The target is a Rho termination factor-like N-terminal domain-containing protein.

Target sequence: MPARENLPSTIARSPQKAQDTYAETLDSAIAQYGDGERAHRTALASLKHSFEKVGDHWEPKEQRGPSDEQAERGAADTALPTAGGVDANASKQHLLEVAKRLDVRGRSRMTKDELVEAIGKANDAESRRTLKAEREE

Starting minibinder sequence: SLERIILEVVKQVQMDYYDLHGFNLSEKDYKRVVKIALKKLKKKGIKAAGSEAYRMIKKIAKNQ

Folding the sequences together gives this model.
């Protein structure tokens, strides 16, 4: 079954280009590895080259390229932890803008590394709220 | 050790699943996934253990 018909929920909430990037890679990865963890991790790594997680969905990142070691090394061979979709290579100014959209308190005093961590936590909180809201419908 | 390896494997699979679906395992379910994935690691290796963890997380998420 084509991946476009069963997109993961965070990707389904994202722009068409993010959906296309994930779905095309996932279809190829399923054909190669079967439908499982490896296929989905491969497609996720491809997505992270061009997109970053903001809240409960994905948006185009400031500059294309690997956001973390997983994306840099390619999906097939990576076993390293990911940064949860946050673009750790973005400028501090970009990270502050994302943090502001997510209402991260104290963001102006944070280092770049602290911003990456805080954005990750804010993304987690937003995802939990979205899942709770979806369950209650 | 195999125990340390499986903890990192399951952590990565959970993080990937969270990125895709926004779902996090409870502590109880996380421990259950680790236990079963460790058995798979011993029998079939790391790739099989990761696949088993992913399958379990997906099933648990669907039962919510």
């Amino acid at each position: 079954m084509p991946a476009r018909e069963n997109l993961p929920s965070t990707i389904a909430r994202s722009p068409q280009k993010a959906q296309d990037t994930y779905a095309e890679t996932l279809d190829s990865a399923i054909a190669q590895y079967g439908d499982g963890e490896r296929a989905h991790r491969t497609a996720l790594a491809s997505l992270k080259h061009s997109f970053e997680k903001v809240g409960d969905h994905w948006e185009p990142k400031e500059q294309r390229g690997p956001s973390d070691e997983q994306a840099e090394r390619g999906a097939a061979d990576t076993a390293l932890p990911t940064a949860g979709g946050v673009d750790a290579n973005a400028s501090k100014q970009h990270l502050l803008e994302v943090a502001k959209r997510l209402d991260v308190r104290g963001r102006s005093r944070m280092t770049k590394d602290e911003l990456v961590e805080a954005i990750g936590k804010a993304n987690d909180a937003e995802s939990r709220r979205t899942l709770k809201a979806e369950r209650e419908e | 050790s195999l125990e340390r390896i499986i903890l990192e494997v399951v952590k990565q699979v959970q993080m990937d699943y969270y990125d895709l679906h926004g779902f996090n395992l409870s502590e109880k379910d996380y421990k259950r996934v680790v236990k079963i994935a460790l058995k798979k690691l011993k029998k079939k290796g790391i790739k099989a253990a990761g696949s088993e963890a992913y399958r379990m997380i997906k099933k648990i998420a669907k039962n919510q």

All structures here are computed, and every change in binding is a prediction that has not been tested in the laboratory.

The first candidate carries the binder edit H21->F, which is expected to reduce affinity. In the parent sequence, H21 of the first helix rests against target P8. Phenylalanine keeps a flat ring but cannot form side-chain hydrogen bonds, so the site may prefer a smaller or more polar ring. The candidate has no reliable bound model in which to check this.

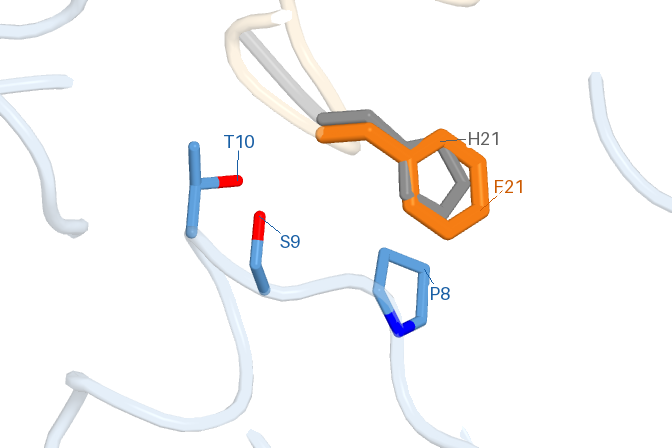
H21->F near target P8, S9 and T10, with the old side chain in gray, the new one in orange and target residues in blue. Only one of the repeated predictions is pictured each time, with dashes for its possible hydrogen bonds; the text counts only contacts that most of the models share.

Y18->W, in the same helix, is expected to lower affinity. Binder Y18 packs against target D124 and hydrogen-bonds to the backbone of N123 and D124. Tryptophan is bulkier and lacks the hydroxyl, which may spoil this polar fit, although its placement is uncertain.

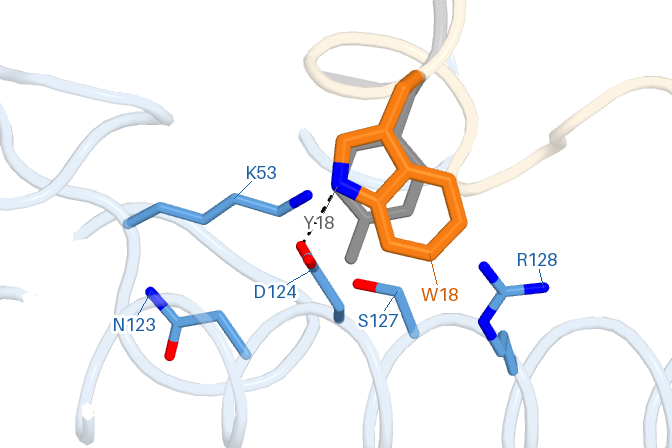
Y18->W beside target K53, N123 and D124.

Combining Q12->N, V13->T and D19->P is expected to reduce affinity sharply. Binder Q12 only grazes the target, and V13 packs on target E37. Binder D19 does much more, forming a salt bridge with target K48, a backbone hydrogen bond to T10, and packing contacts with L44, W58 and G84. Proline removes the charge and tends to distort helices, making it a plausible cause, but the three effects cannot be separated.

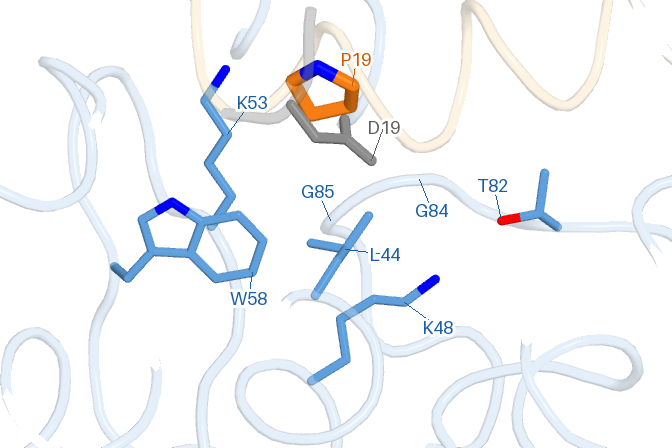
D19->P among target L44, K48, W58 and G84.

A candidate with Q12->E, D16->N and G22->L is expected to lose affinity. Binder D16 packs on target R41 and L44 but lies near the like-charged E37. Asparagine removes that charge, while glutamate adds one at position 12 and leucine adds bulk to a loop close to target T10, S127 and L131. No dependable complex emerges, and no single edit can be blamed.

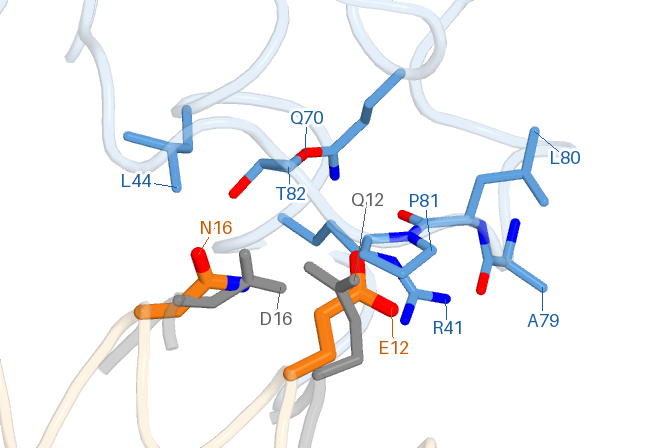
D16->N and Q12->E near target R41, L44 and Q70, with the candidate laid onto the parent's pose.

Q12->V alone leaves expected affinity about the same. Glutamine brushes target R41 and Q70, and valine brushes R41 and A79. Position 12 appears to sit at the rim of the interface, and the parent sequence is kept.

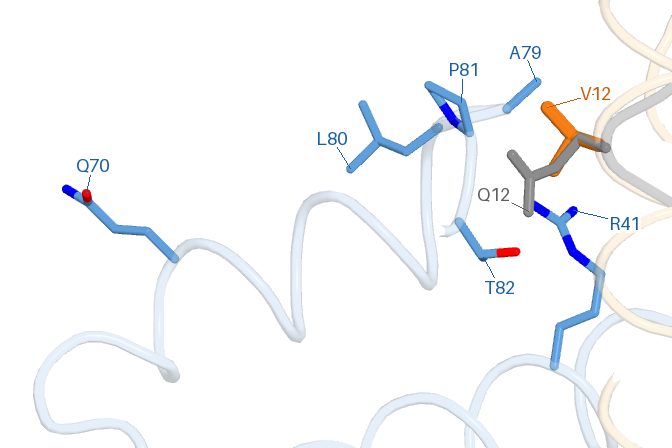
Q12->V near target R41, Q70 and A79.

For Q12->Y with G22->L, a large drop in affinity is expected. Both edits put large side chains where the parent makes only glancing contact, and the binder no longer has a well-defined position. Both candidates containing L22 fare poorly, which suggests that the loop needs glycine's small size or flexibility, though each also alters position 12.

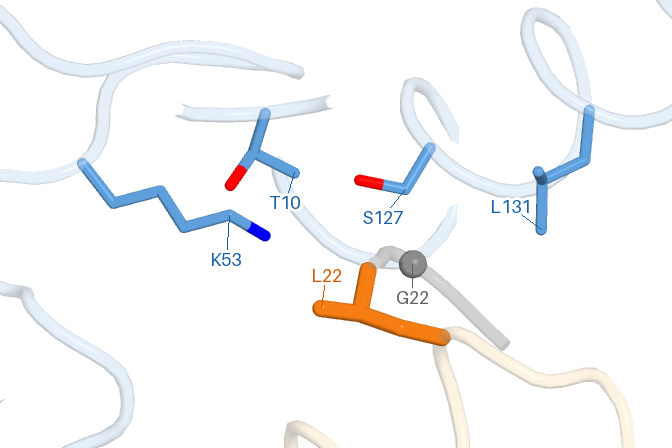
G22->L near target T10, S127 and L131, with the candidate laid onto the parent's pose.

The edit V13->A is expected to reduce affinity greatly. Alanine lacks the two methyl groups with which binder V13 can pack on target E37, and the bound model becomes unreliable. One contact hardly explains so large an effect, so valine may also help hold the binder's helices together.

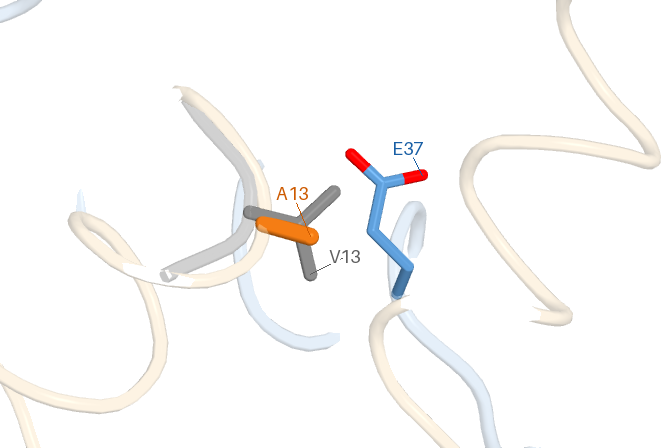
V13->A beside target E37, with the candidate laid onto the parent's pose.

Little change in affinity is expected from S51->T, in the binder's third helix. Serine and threonine both just reach target E37, so the added methyl group finds no new contact. The edit is not retained.

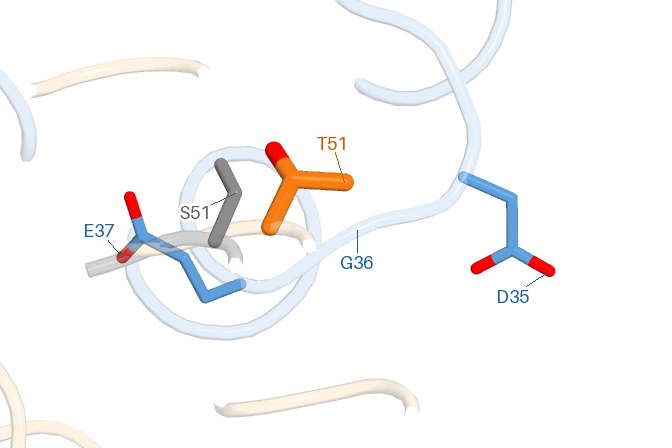
S51->T near target D35, G36 and E37.

D16->E is expected to enhance affinity. The longer binder side chain forms a salt bridge with target R41 and no longer sits close to E37, apparently trading a repulsion for an attraction. Some packing is lost, as binder residues 16 and 20 leave target L44 and binder Y54 leaves E37. This candidate becomes the parent sequence.

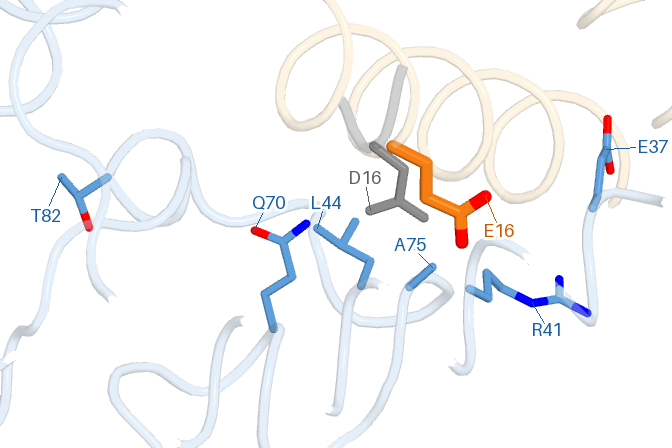
D16->E among target E37, R41 and L44.

Together, E16->N, S51->A and Y54->W are expected to increase affinity. Binder N16 gives up the salt bridge and packs on target L44, while A51 lightly touches E37. Where Y54 had no stable contact, the broader ring of W54 lies against target G36, E37 and H40. Elsewhere, binder Y18 gains a hydrogen bond to target D124 as binder N24 loses one, and binder D19 and L20 add packing on target G84 and I11, respectively.

The tryptophan is an attractive explanation, but it is not tested alone. The R41 salt bridge is evidently dispensable in this combination, and what E16 and N16 share may be relief from the repulsion of target E37. All three edits are carried forward.

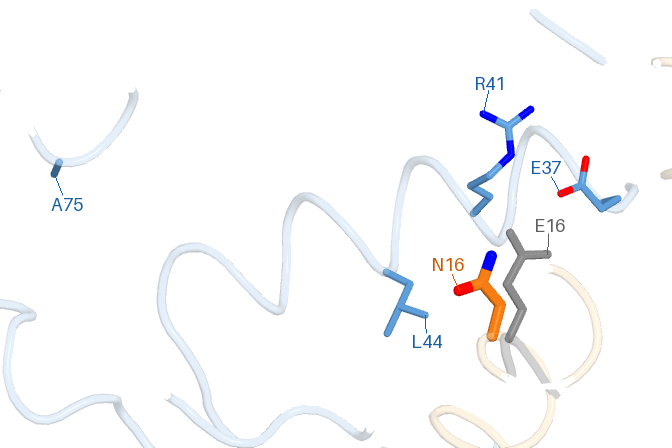
E16->N among target E37, R41 and L44.

With H21->L, affinity is expected to fall steeply. Binder H21 now packs on target P8 and makes a backbone hydrogen bond to S9, whereas leucine gives no trustworthy complex. Since aromatic and aliphatic replacements both do worse, hydrophobic bulk seems a poor substitute for histidine's polar ring.

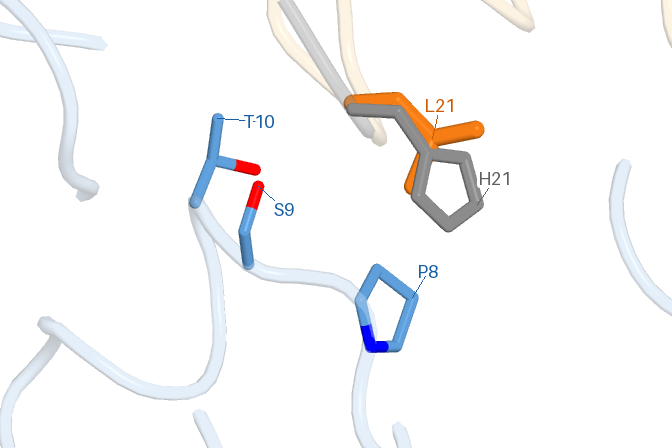
H21->L near target P8, S9 and T10.

The pair I46->P and G50->A is expected to enhance affinity. Neither residue at binder position 46 makes lasting contact with the target. At position 50, alanine packs on target E37, which glycine scarcely reached. Alanine also favors helices, and proline may stiffen the start of the third helix, but their shares of the gain are unknown. Both enter the parent sequence.

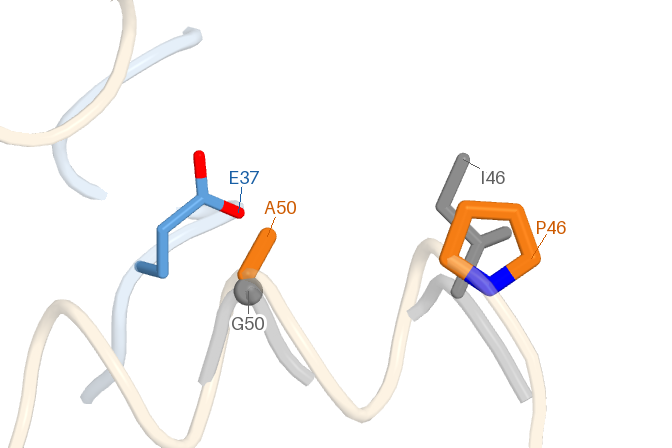
G50->A and I46->P, shown with target E37.

A severe loss of affinity is expected for D19->N, L20->A and A50->M together. Asparagine removes the charge that pairs with target K48. Alanine cuts back binder L20, which packs among target P8, I11, Y22 and L44, and methionine may crowd target E37. Any of these could contribute, and no credible bound structure is available to distinguish them.

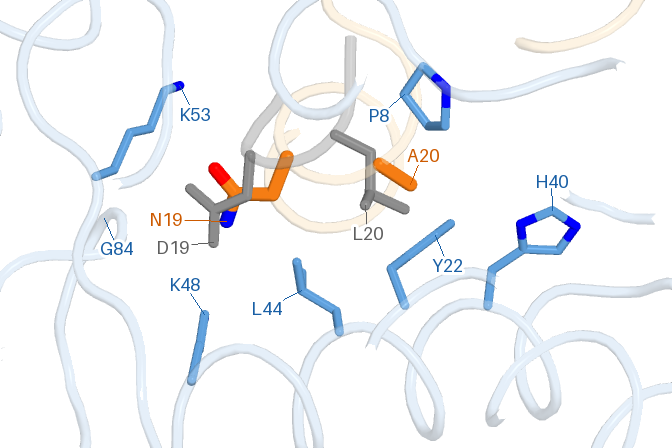
D19->N and L20->A among target P8, Y22, L44 and K48.

D19->E by itself is expected to raise affinity. Binder E19 keeps the salt bridge to target K48, the backbone hydrogen bond to T10 and the packing on L44, W58 and G84. It adds a backbone hydrogen bond to W58, and its side chain now bonds to the backbone of G84 and G85. The extra methylene probably lets the carboxylate reach this target loop without leaving the lysine. Nearby, binder Y18 exchanges a hydrogen bond with target D124 for a hydrogen bond and packing with K53. The edit is adopted.

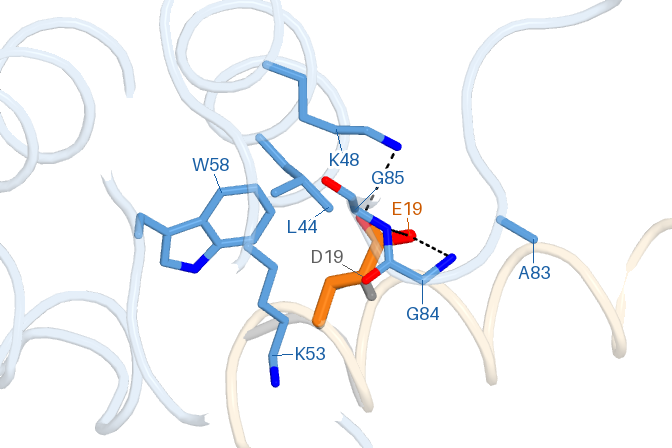
D19->E among target K48, W58, G84 and G85.

Making the edit E19->Y is expected to reduce affinity. Binder Y19 retains the backbone hydrogen bonds and packing, and even packs on target G85. However, the salt bridge to K48 and the hydrogen bonds to the G84 and G85 backbone disappear. Filling this site thus seems to matter less than supplying a well-placed carboxylate.

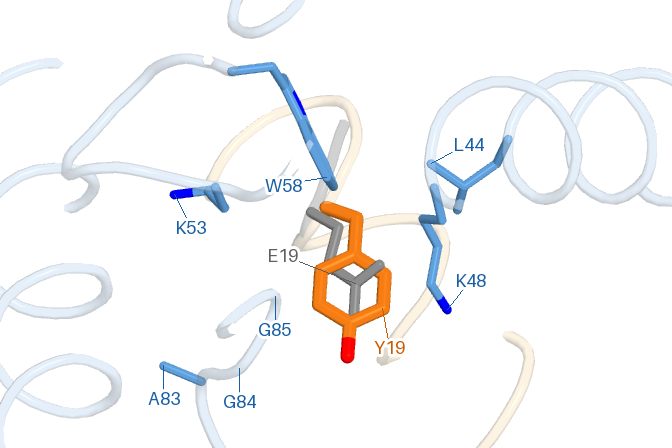
E19->Y among target K48, W58, G84 and G85.

M15->Q with W54->T is expected to weaken affinity substantially. Binder M15 packs on target A83, and W54 covers target G36, E37 and H40. One edit makes a nonpolar contact polar, and the other replaces a broad ring with a short branch. The binder's placement becomes doubtful, consistent with lost packing at either site or both.

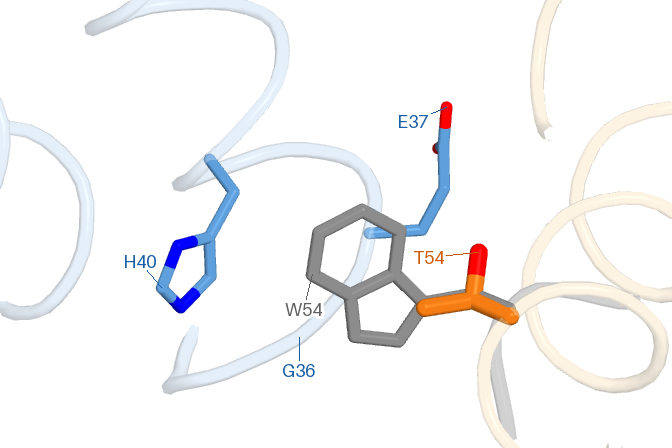
W54->T beside target G36, E37 and H40, with the candidate laid onto the parent's pose.

G22->P is expected to cause a large reduction in affinity. Proline loses the faint contacts of binder G22 with target T10, S127 and L131, and the binder shifts on the target. Binder Y18 also loses its contacts with target K53 and its hydrogen bond to the D124 backbone. Together with the leucine candidates, this suggests that glycine permits a loop shape that positions its neighbors.

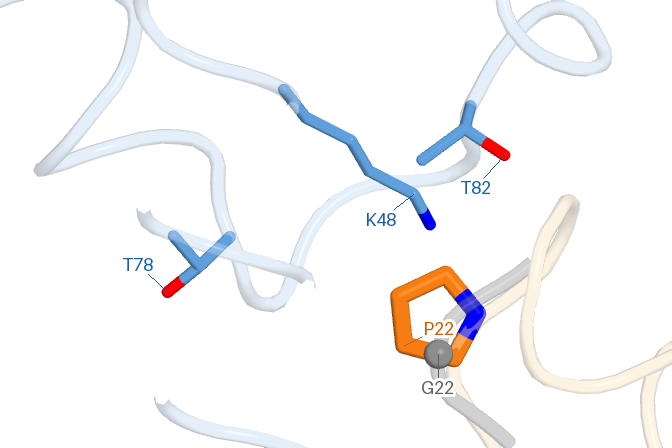
G22->P with target K48, T78 and T82, and the parent binder laid onto the new pose.

The best design carries D16->N, D19->E, I46->P, G50->A, S51->A and Y54->W. Its interface is modeled with confidence, and its expected affinity is far higher than that of the starting design.

Final sequence: SLERIILEVVKQVQMNYYELHGFNLSEKDYKRVVKIALKKLKKKGPKAAAAEAWRMIKKIAKNQ

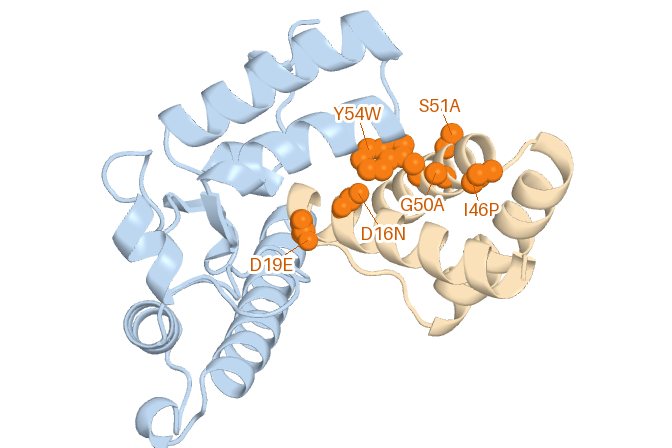
The whole final complex, with the target in pale blue, the binder in pale orange and side chains that differ from the start as orange spheres.

For this target, the predictions favor an interface centered on binder positions 18 to 21. Position 19 does best with glutamate, which reaches both target K48 and the G84 and G85 backbone. Around it, the models favor tyrosine at 18 between target K53 and D124, leucine at 20 against target P8, I11, Y22 and L44, and histidine at 21 beside target P8. Glycine at 22 appears to support this arrangement.

Near target E37, the predictions favor nonpolar packing from binder V13, A50 and W54, with asparagine or glutamate at 16 in place of aspartate. The support for A50, W54 and N16 comes only from combined edits. Binder positions 12 and 51 tolerate the modest single edits tried. The predictions argue against removing the charge at 19, enlarging the ring at 18, placing hydrophobic residues at 21, shrinking V13, or making the loop bulkier or more rigid at 22.